User: An aspartate sits among the largely hydrophobic strand residues of a site on dynein light chain roadblock. That protein is my target, and the binder is a nanobody.

Target sequence: MADVEETLKRIQSQKGVQGIIIVNSEGIPIKSTMDNATTAQYAGLMHQLVMKARSSVRDIDPQNDLTFLRVRCKKNEIMIAPDKDYILVVIQQPSD

Starting nanobody: EVQLQASGGGLVQPGGSLRLSCAASGIDVSSSFNSWYRQAPGKQREVVATITTSGNPMYQDSVEGRFTISRDMAKNTVYLQMNSLKPEDTAVYFCNAIDPSSDFESYWGQGTQVTVSS

Co-folded model of the target and the binder:
Amino acid sequence: MADVEETLKRIQSQKGVQGIIIVNSEGIPIKSTMDNATTAQYAGLMHQLVMKARSSVRDIDPQNDLTFLRVRCKKNEIMIAPDKDYILVVIQQPSD
Amino acid sequence: EVQLQASGGGLVQPGGSLRLSCAASGIDVSSSFNSWYRQAPGKQREVVATITTSGNPMYQDSVEGRFTISRDMAKNTVYLQMNSLKPEDTAVYFCNAIDPSSDFESYWGQGTQVTVSS
């Protein structure tokens, strides 16, 4: 209990989360430049998000396909690209 | 042995252009994830551009429309064409490759300095 709350506190206090995660077709991270907790959180959520985005693009126009998704957040920017059997997730601070 | 040789940095005026090159040996850029990172003094290293194994580019918002990542398969080289350069683009630039065929090993080139000053 205390360990979980302390872990979340460390994640929340980190300045700008940056890195690259490669995720397989099942949503499992296979390579990451970030810590395990952050990697697990981003991989699962971003896999779900990109799958929905792909289906939405195809539902609007079946001749189309998602190549790139950018999510701009208050603290960072998340860039997601499907790539064959992988999903590339890039996280970084917004430039200013 | 895998080697990435970054080059092409230099001093340029605002609005100018530079082309960075990352010559690879020991891996095939056509089947790798290739990225350019940069690190300004006192700042964290950040991803500037990435090209997927399928050849789809991704860019940091601040450089989109100004920078272009590309690959030359014949020369086994990754490029970063940097146009309309600004003082905030001043940094050491590093190329990176992640090779799925080598259990997603990550490889880094030496840095090349880019300085944009008036």

How should I read the results of mutating it?

Advisor: The structures and binding changes all come from computer prediction, with nothing measured at the bench. Each step mutates the best design so far and is compared with it. Numbering runs sequentially along each chain and follows no antibody scheme.

User: What does Thr52Asn do in CDR2?

Advisor: The starting nanobody has no reliable placement on the target, so the partners of its Thr52 are unknown. The mutant ranks lower and is dropped. It cannot be placed either, leaving no contacts to explain the result.

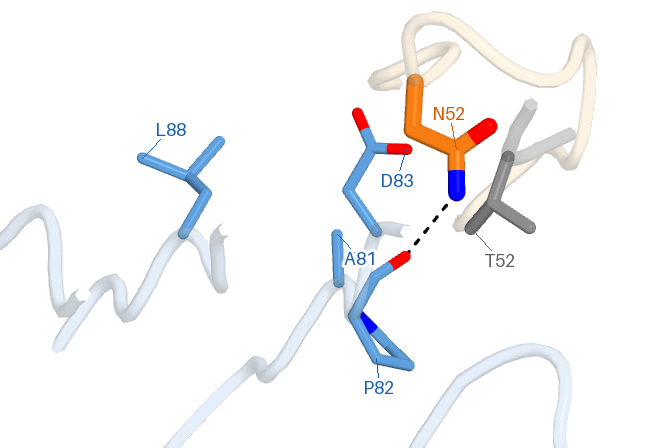
Thr52Asn is shown with the old side chain in gray, the new one in orange, and target Ala81, Pro82, Asp83 and Leu88 in blue. These views use one predicted model apiece and draw its polar contacts as dashes; only those that persist from model to model count as bonds in the text.

User: And Ile98Val in CDR3?

Advisor: The contacts of Ile98 are equally uncertain. Predicted affinity falls, so isoleucine stays. Valine is one carbon smaller, but without a dependable pose, lost packing is only a guess.

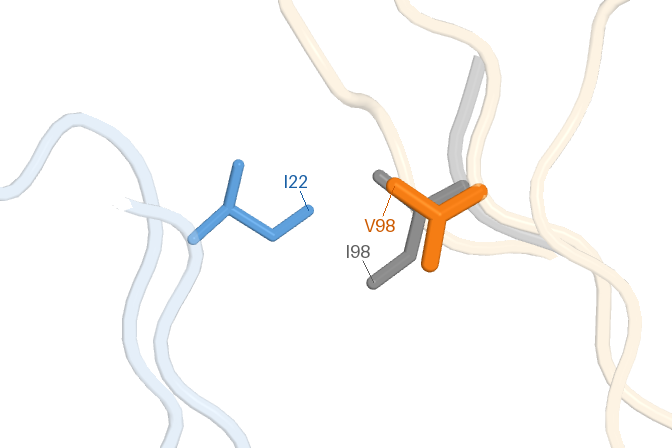
Ile98Val is shown beside target Ile22.

User: What about Pro57Ile in CDR2?

Advisor: Pro57 has no assignable partners. This mutation is predicted to be beneficial and is carried forward. The nanobody now takes a defined position, with Ile57 just grazing target Phe68. So little contact suggests that the gain comes from freeing the backbone of proline's ring constraint.

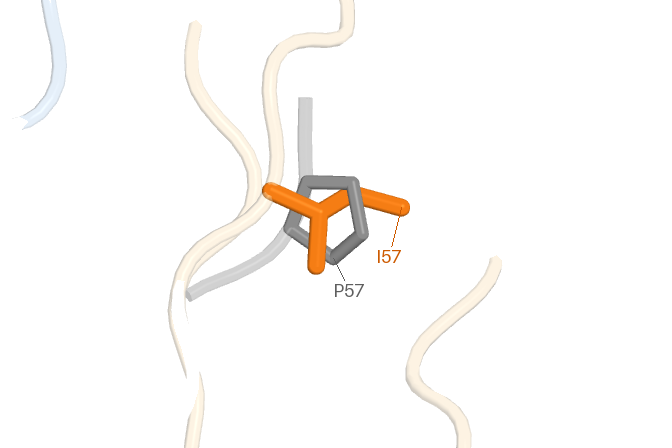
Pro57Ile is shown with no target residue near enough to draw.

User: How does Phe104Tyr in CDR3 fare?

Advisor: Phe104 rests against target Ile22, Ile30, Lys31 and Tyr86. The tyrosine version ranks far lower and is discarded. Its placement becomes uncertain, perhaps because the added hydroxyl is costly to bury in a mostly nonpolar patch.

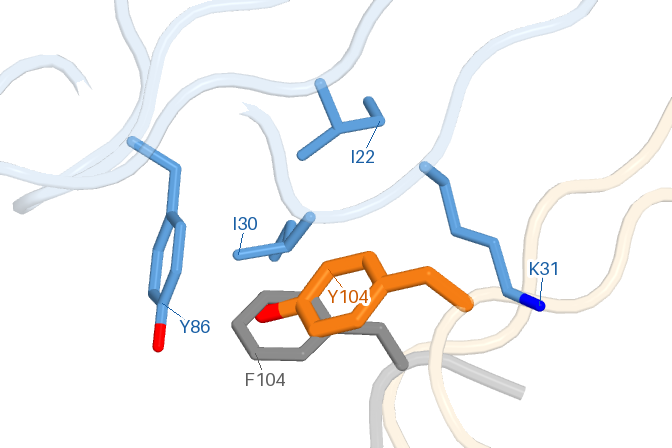
Phe104Tyr is shown among target Ile22, Ile30, Lys31 and Tyr86.

User: And Phe104Trp, starting from those same contacts?

Advisor: It is predicted to be neutral, so phenylalanine remains. Tryptophan meets the same four target residues. Elsewhere, binder Ser54 gains contact with target Lys84, while binder Phe33 loses target Ile22 and Tyr86. The patch seems to accept a larger ring with some rearrangement.

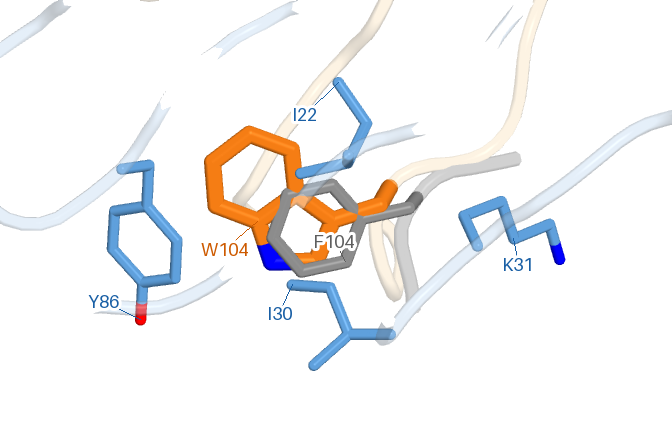
Phe104Trp is shown among target Ile22, Ile30, Lys31 and Tyr86.

User: What happens with Phe33Tyr in CDR1?

Advisor: Phe33 lies against target Ile22, Asp83, Tyr86 and Leu88. Predicted affinity rises, making this the best design so far. Tyr33 gives up target Tyr86 but keeps the other three and hydrogen-bonds to Asp83. Binder Thr53 and Ser54 also settle against target Asp83 and Lys84, respectively. This hydroxyl probably helps because it has a carboxylate to pair with.

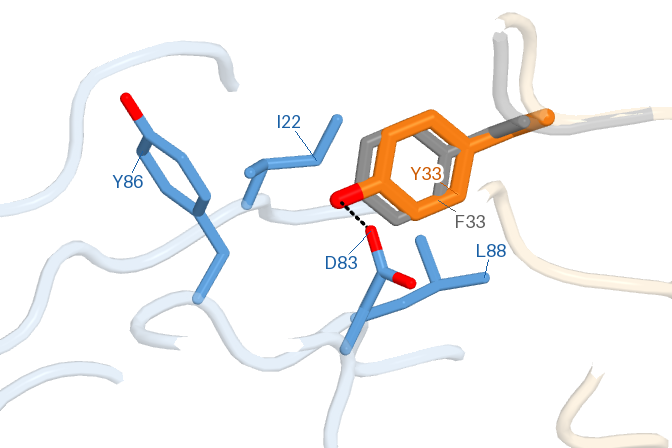
Phe33Tyr is shown with target Ile22, Asp83, Tyr86 and Leu88.

User: What does Asn56Lys do in CDR2?

Advisor: Asn56 touches target Thr67 and hydrogen-bonds to the backbone of target Pro82. Lysine is predicted to be severely damaging and is rejected. No trustworthy pose remains, plausibly because a long, charged chain cannot reproduce the short amide's bond.

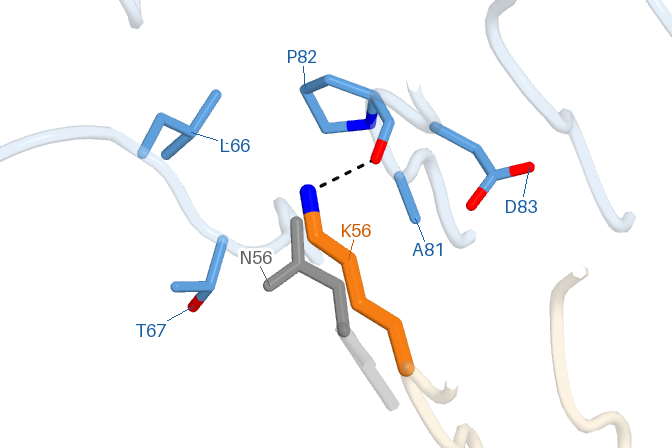
Asn56Lys is shown near target Leu66, Thr67, Ala81, Pro82 and Asp83.

User: And Glu105Tyr in CDR3?

Advisor: Glu105 forms a salt bridge with target Lys31. The mutant is a much poorer predicted binder, so glutamate stays. Tyrosine only brushes that lysine, and binder Val47 loses contact with target Val17. Removing the charge pair is the likely cost.

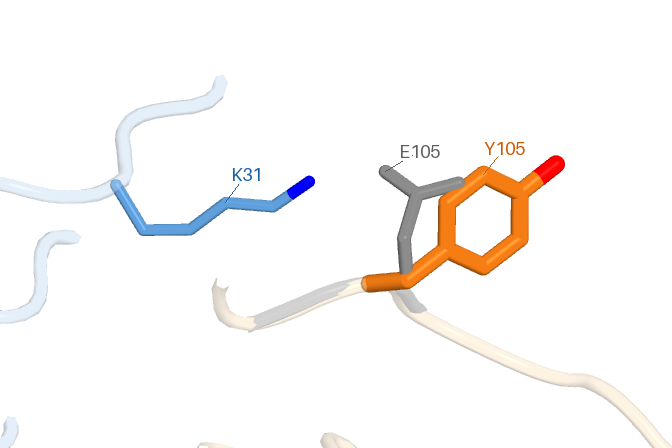
Glu105Tyr is shown beside target Lys31.

User: How about Phe104Met?

Advisor: The ring being replaced covers target Ile22, Ile30, Lys31 and Tyr86. Predicted affinity falls sharply, and the mutation is dropped. The binding position is no longer clear, suggesting that a flexible hydrophobic chain cannot stand in for a broad, flat ring.

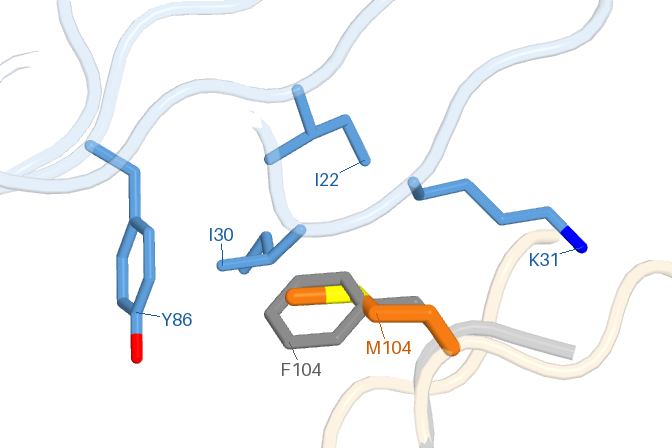
Phe104Met is overlaid on the earlier pose with target Ile22, Ile30, Lys31 and Tyr86.

User: What about Tyr33Glu?

Advisor: Tyr33 contacts target Ile22, Leu88 and Asp83, hydrogen-bonding to the last. Glutamate is predicted to be strongly deleterious and is not kept. The complex becomes uncertain, probably because the mutation removes aromatic packing and puts two negative charges together.

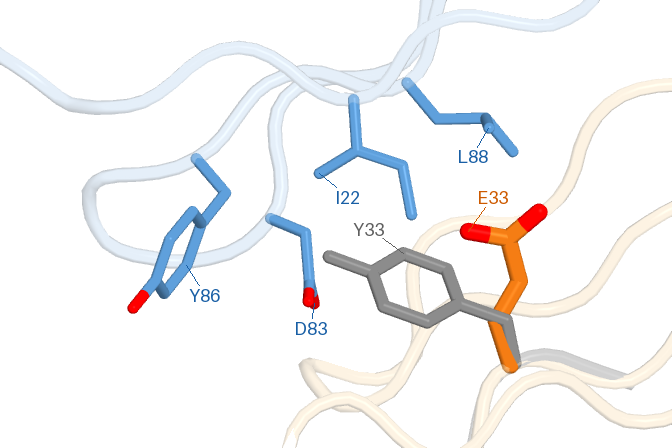
Tyr33Glu is overlaid on the earlier pose with target Ile22, Asp83, Tyr86 and Leu88.

User: This step spans all three CDRs: Tyr33Phe + Thr53Ser + Ser101Leu. What happens?

Advisor: Binder Tyr33 and Thr53 both touch and hydrogen-bond to target Asp83, while Ser101 has no consistent partner. The combination ranks far lower and is set aside. It has no reliable pose. Losing the tyrosine hydroxyl may contribute, but the three effects cannot be separated here.

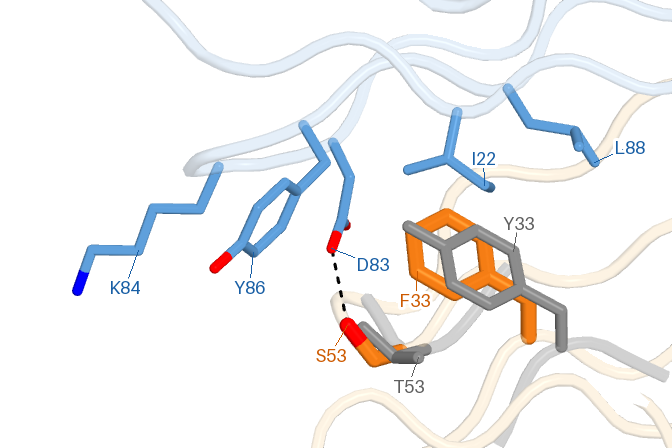
Tyr33Phe + Thr53Ser is shown with target Ile22, Asp83, Lys84, Tyr86 and Leu88.

User: And Phe104Ile?

Advisor: Phe104 still sits on target Ile22, Ile30, Lys31 and Tyr86. Isoleucine makes a far poorer predicted binder and is rejected. The mutant cannot be placed with confidence. Taken together, the substitutions suggest that this patch needs an aromatic ring without tyrosine's hydroxyl.

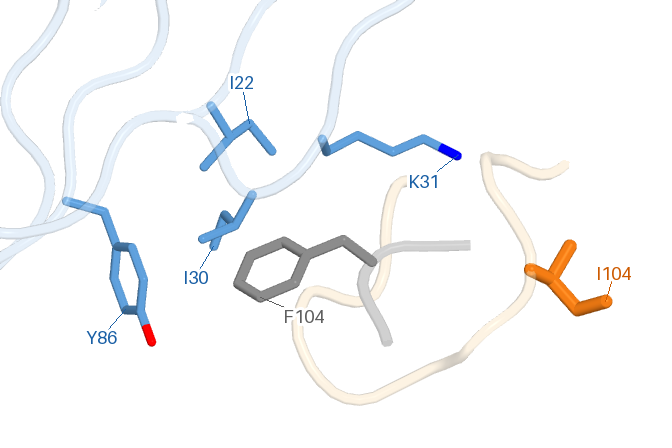
Phe104Ile is overlaid on the earlier pose with target Ile22, Ile30, Lys31 and Tyr86.

User: What does Tyr59Ile do in CDR2?

Advisor: Tyr59 hydrogen-bonds through its backbone to target Arg70. The mutation is predicted to be advantageous and joins the design. Ile59 makes the same backbone bond, so the contacts do not account for the gain.

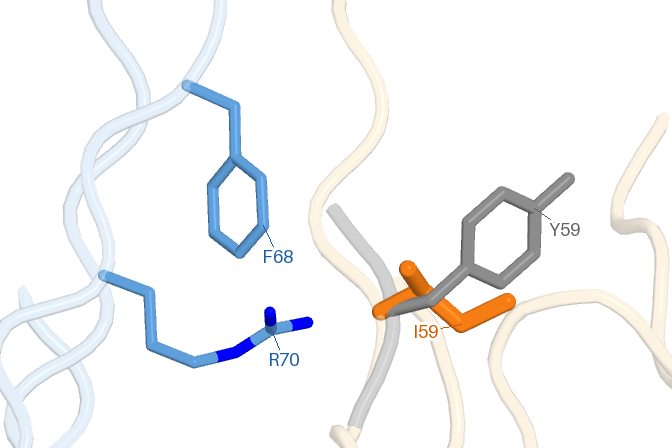
Tyr59Ile is shown near target Phe68 and Arg70.

User: How does Thr53Lys fare?

Advisor: Thr53 nestles against target Asp83, hydrogen-bonding through both backbone and side chain. Predicted affinity falls steeply, so threonine stays. Lysine hardly reaches the aspartate. Binder Arg45 loses its backbone bond to target Val17, and binder Ser54 leaves target Lys84. New packing of binder Val47 on target Met79 and a salt bridge from binder Glu105 to target Lys31 do not compensate. Hydrogen-bond geometry appears to matter more here than opposite charge.

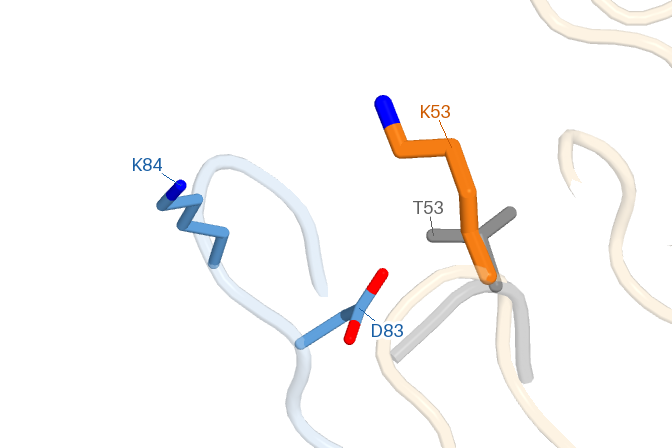
Thr53Lys is shown beside target Asp83 and Lys84.

User: What about Ile98Lys?

Advisor: In the best design so far, Ile98 leans on target Ile22. The lysine mutant ranks much lower and is discarded. Its pose is unresolved, and burying a charge against that hydrophobic residue is a likely cause.

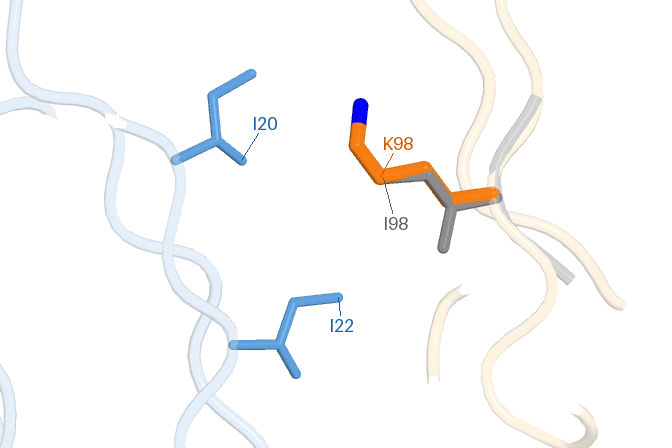
Ile98Lys is overlaid on the earlier pose with target Ile20 and Ile22.

User: And Thr50His in CDR2?

Advisor: Thr50 sits against target Leu88. Histidine is predicted to be highly damaging and is dropped. No dependable arrangement emerges, possibly because the ring is too bulky for the space threonine fills.

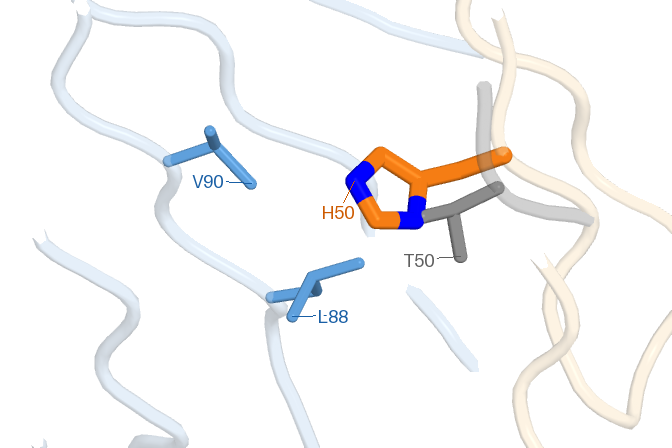
Thr50His is shown near target Leu88 and Val90.

User: What comes of Thr52Val + Phe104Trp + Glu105Asp?

Advisor: Beforehand, Thr52 touches and hydrogen-bonds to target Asp83, Phe104 occupies its usual patch, and Glu105 now only skims target Lys31. The combination ranks higher, and all three mutations are carried forward.

Val52 loses the hydrogen bond but packs against target Asp83 and Leu88. Trp104 keeps the ring's four partners, and Asp105 forms a salt bridge with target Lys31. Binder Thr53 and Ser54 lose their packing on target Asp83 and Lys84. The added hydrophobic contact and the charge pair may both help, but no single mutation earns the credit, and tryptophan alone is neutral in the earlier design.

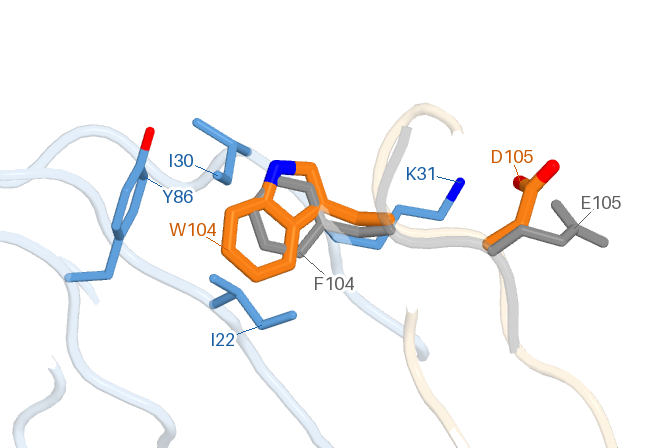
Phe104Trp + Glu105Asp is shown with target Ile22, Ile30, Lys31 and Tyr86.

User: What does Pro100Lys do in CDR3?

Advisor: Pro100 makes no lasting contact with the target. Lysine is predicted to be tolerated, with about the same rank, so proline remains. Lys100 forms a salt bridge with target Asp83 and touches target Tyr86. Binder Tyr33, Ser54 and Asp61 also gain contacts with target Ile22, Asp83 and Arg70, respectively. Lost loop rigidity or the cost of stripping water from the charges may offset these additions.

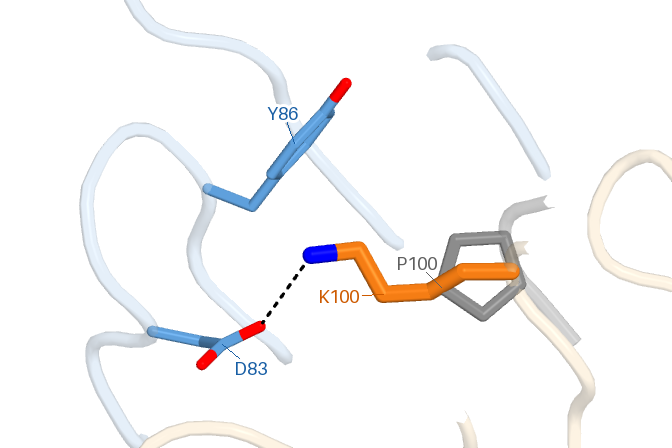
Pro100Lys is shown beside target Asp83 and Tyr86.

User: And Ile98Pro?

Advisor: Ile98 still contacts target Ile22. With proline, predicted affinity falls a long way, so isoleucine is retained. The mutant has no clear placement. Proline probably both reduces the packing and distorts the start of CDR3.

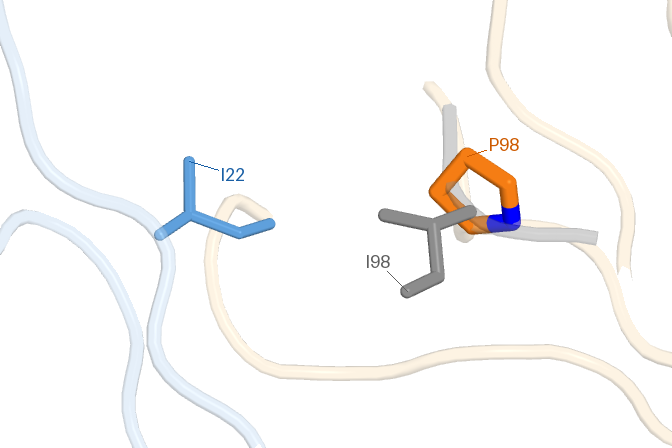
Ile98Pro is overlaid on the earlier pose with target Ile22.

User: Which design is best overall?

Advisor: It carries Phe33Tyr + Thr52Val + Pro57Ile + Tyr59Ile + Phe104Trp + Glu105Asp. It ranks far higher than the start and has a confidently predicted interface.

Final sequence: EVQLQASGGGLVQPGGSLRLSCAASGIDVSSSYNSWYRQAPGKQREVVATIVTSGNIMIQDSVEGRFTISRDMAKNTVYLQMNSLKPEDTAVYFCNAIDPSSDWDSYWGQGTQVTVSS

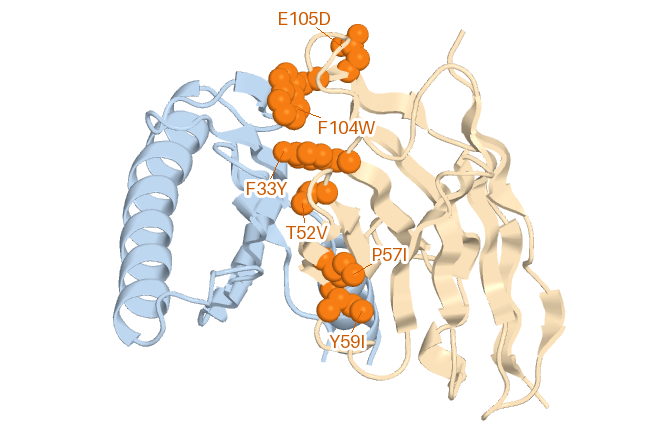
The whole final complex is shown with the target in pale blue, the binder in pale orange, and side chains that differ from the start as orange spheres.

User: What does this target want from a binder?

Advisor: The predictions favor neutral hydrogen-bond donors around target Asp83, supplied by binder Tyr33, Thr53 and Ser54, with binder Asn56 bonding to the nearby target backbone. They favor phenylalanine or tryptophan at binder position 104 against target Ile22, Ile30, Lys31 and Tyr86, supported by isoleucine at 98 and an acidic residue at 105. Compact side chains at binder positions 50 and 52 suit target Leu88. Isoleucine is favored at 57 and 59, though direct contacts explain little there.

Other modelled contacts are untested by mutation. Binder Met58 lies across the target's hydrophobic strands, while framework Tyr37, Gln44, Arg45 and Val47 engage the region around target Lys15 and Val17. Binder Asp61 and Glu64 pair with target Arg72 and Arg70.

In the binder, the predictions argue against lysine at 53, 56 or 98, glutamate at 33, histidine at 50, asparagine at 52, valine or proline at 98, and tyrosine at 105. At 104, they disfavor both adding a hydroxyl and giving up the aromatic ring.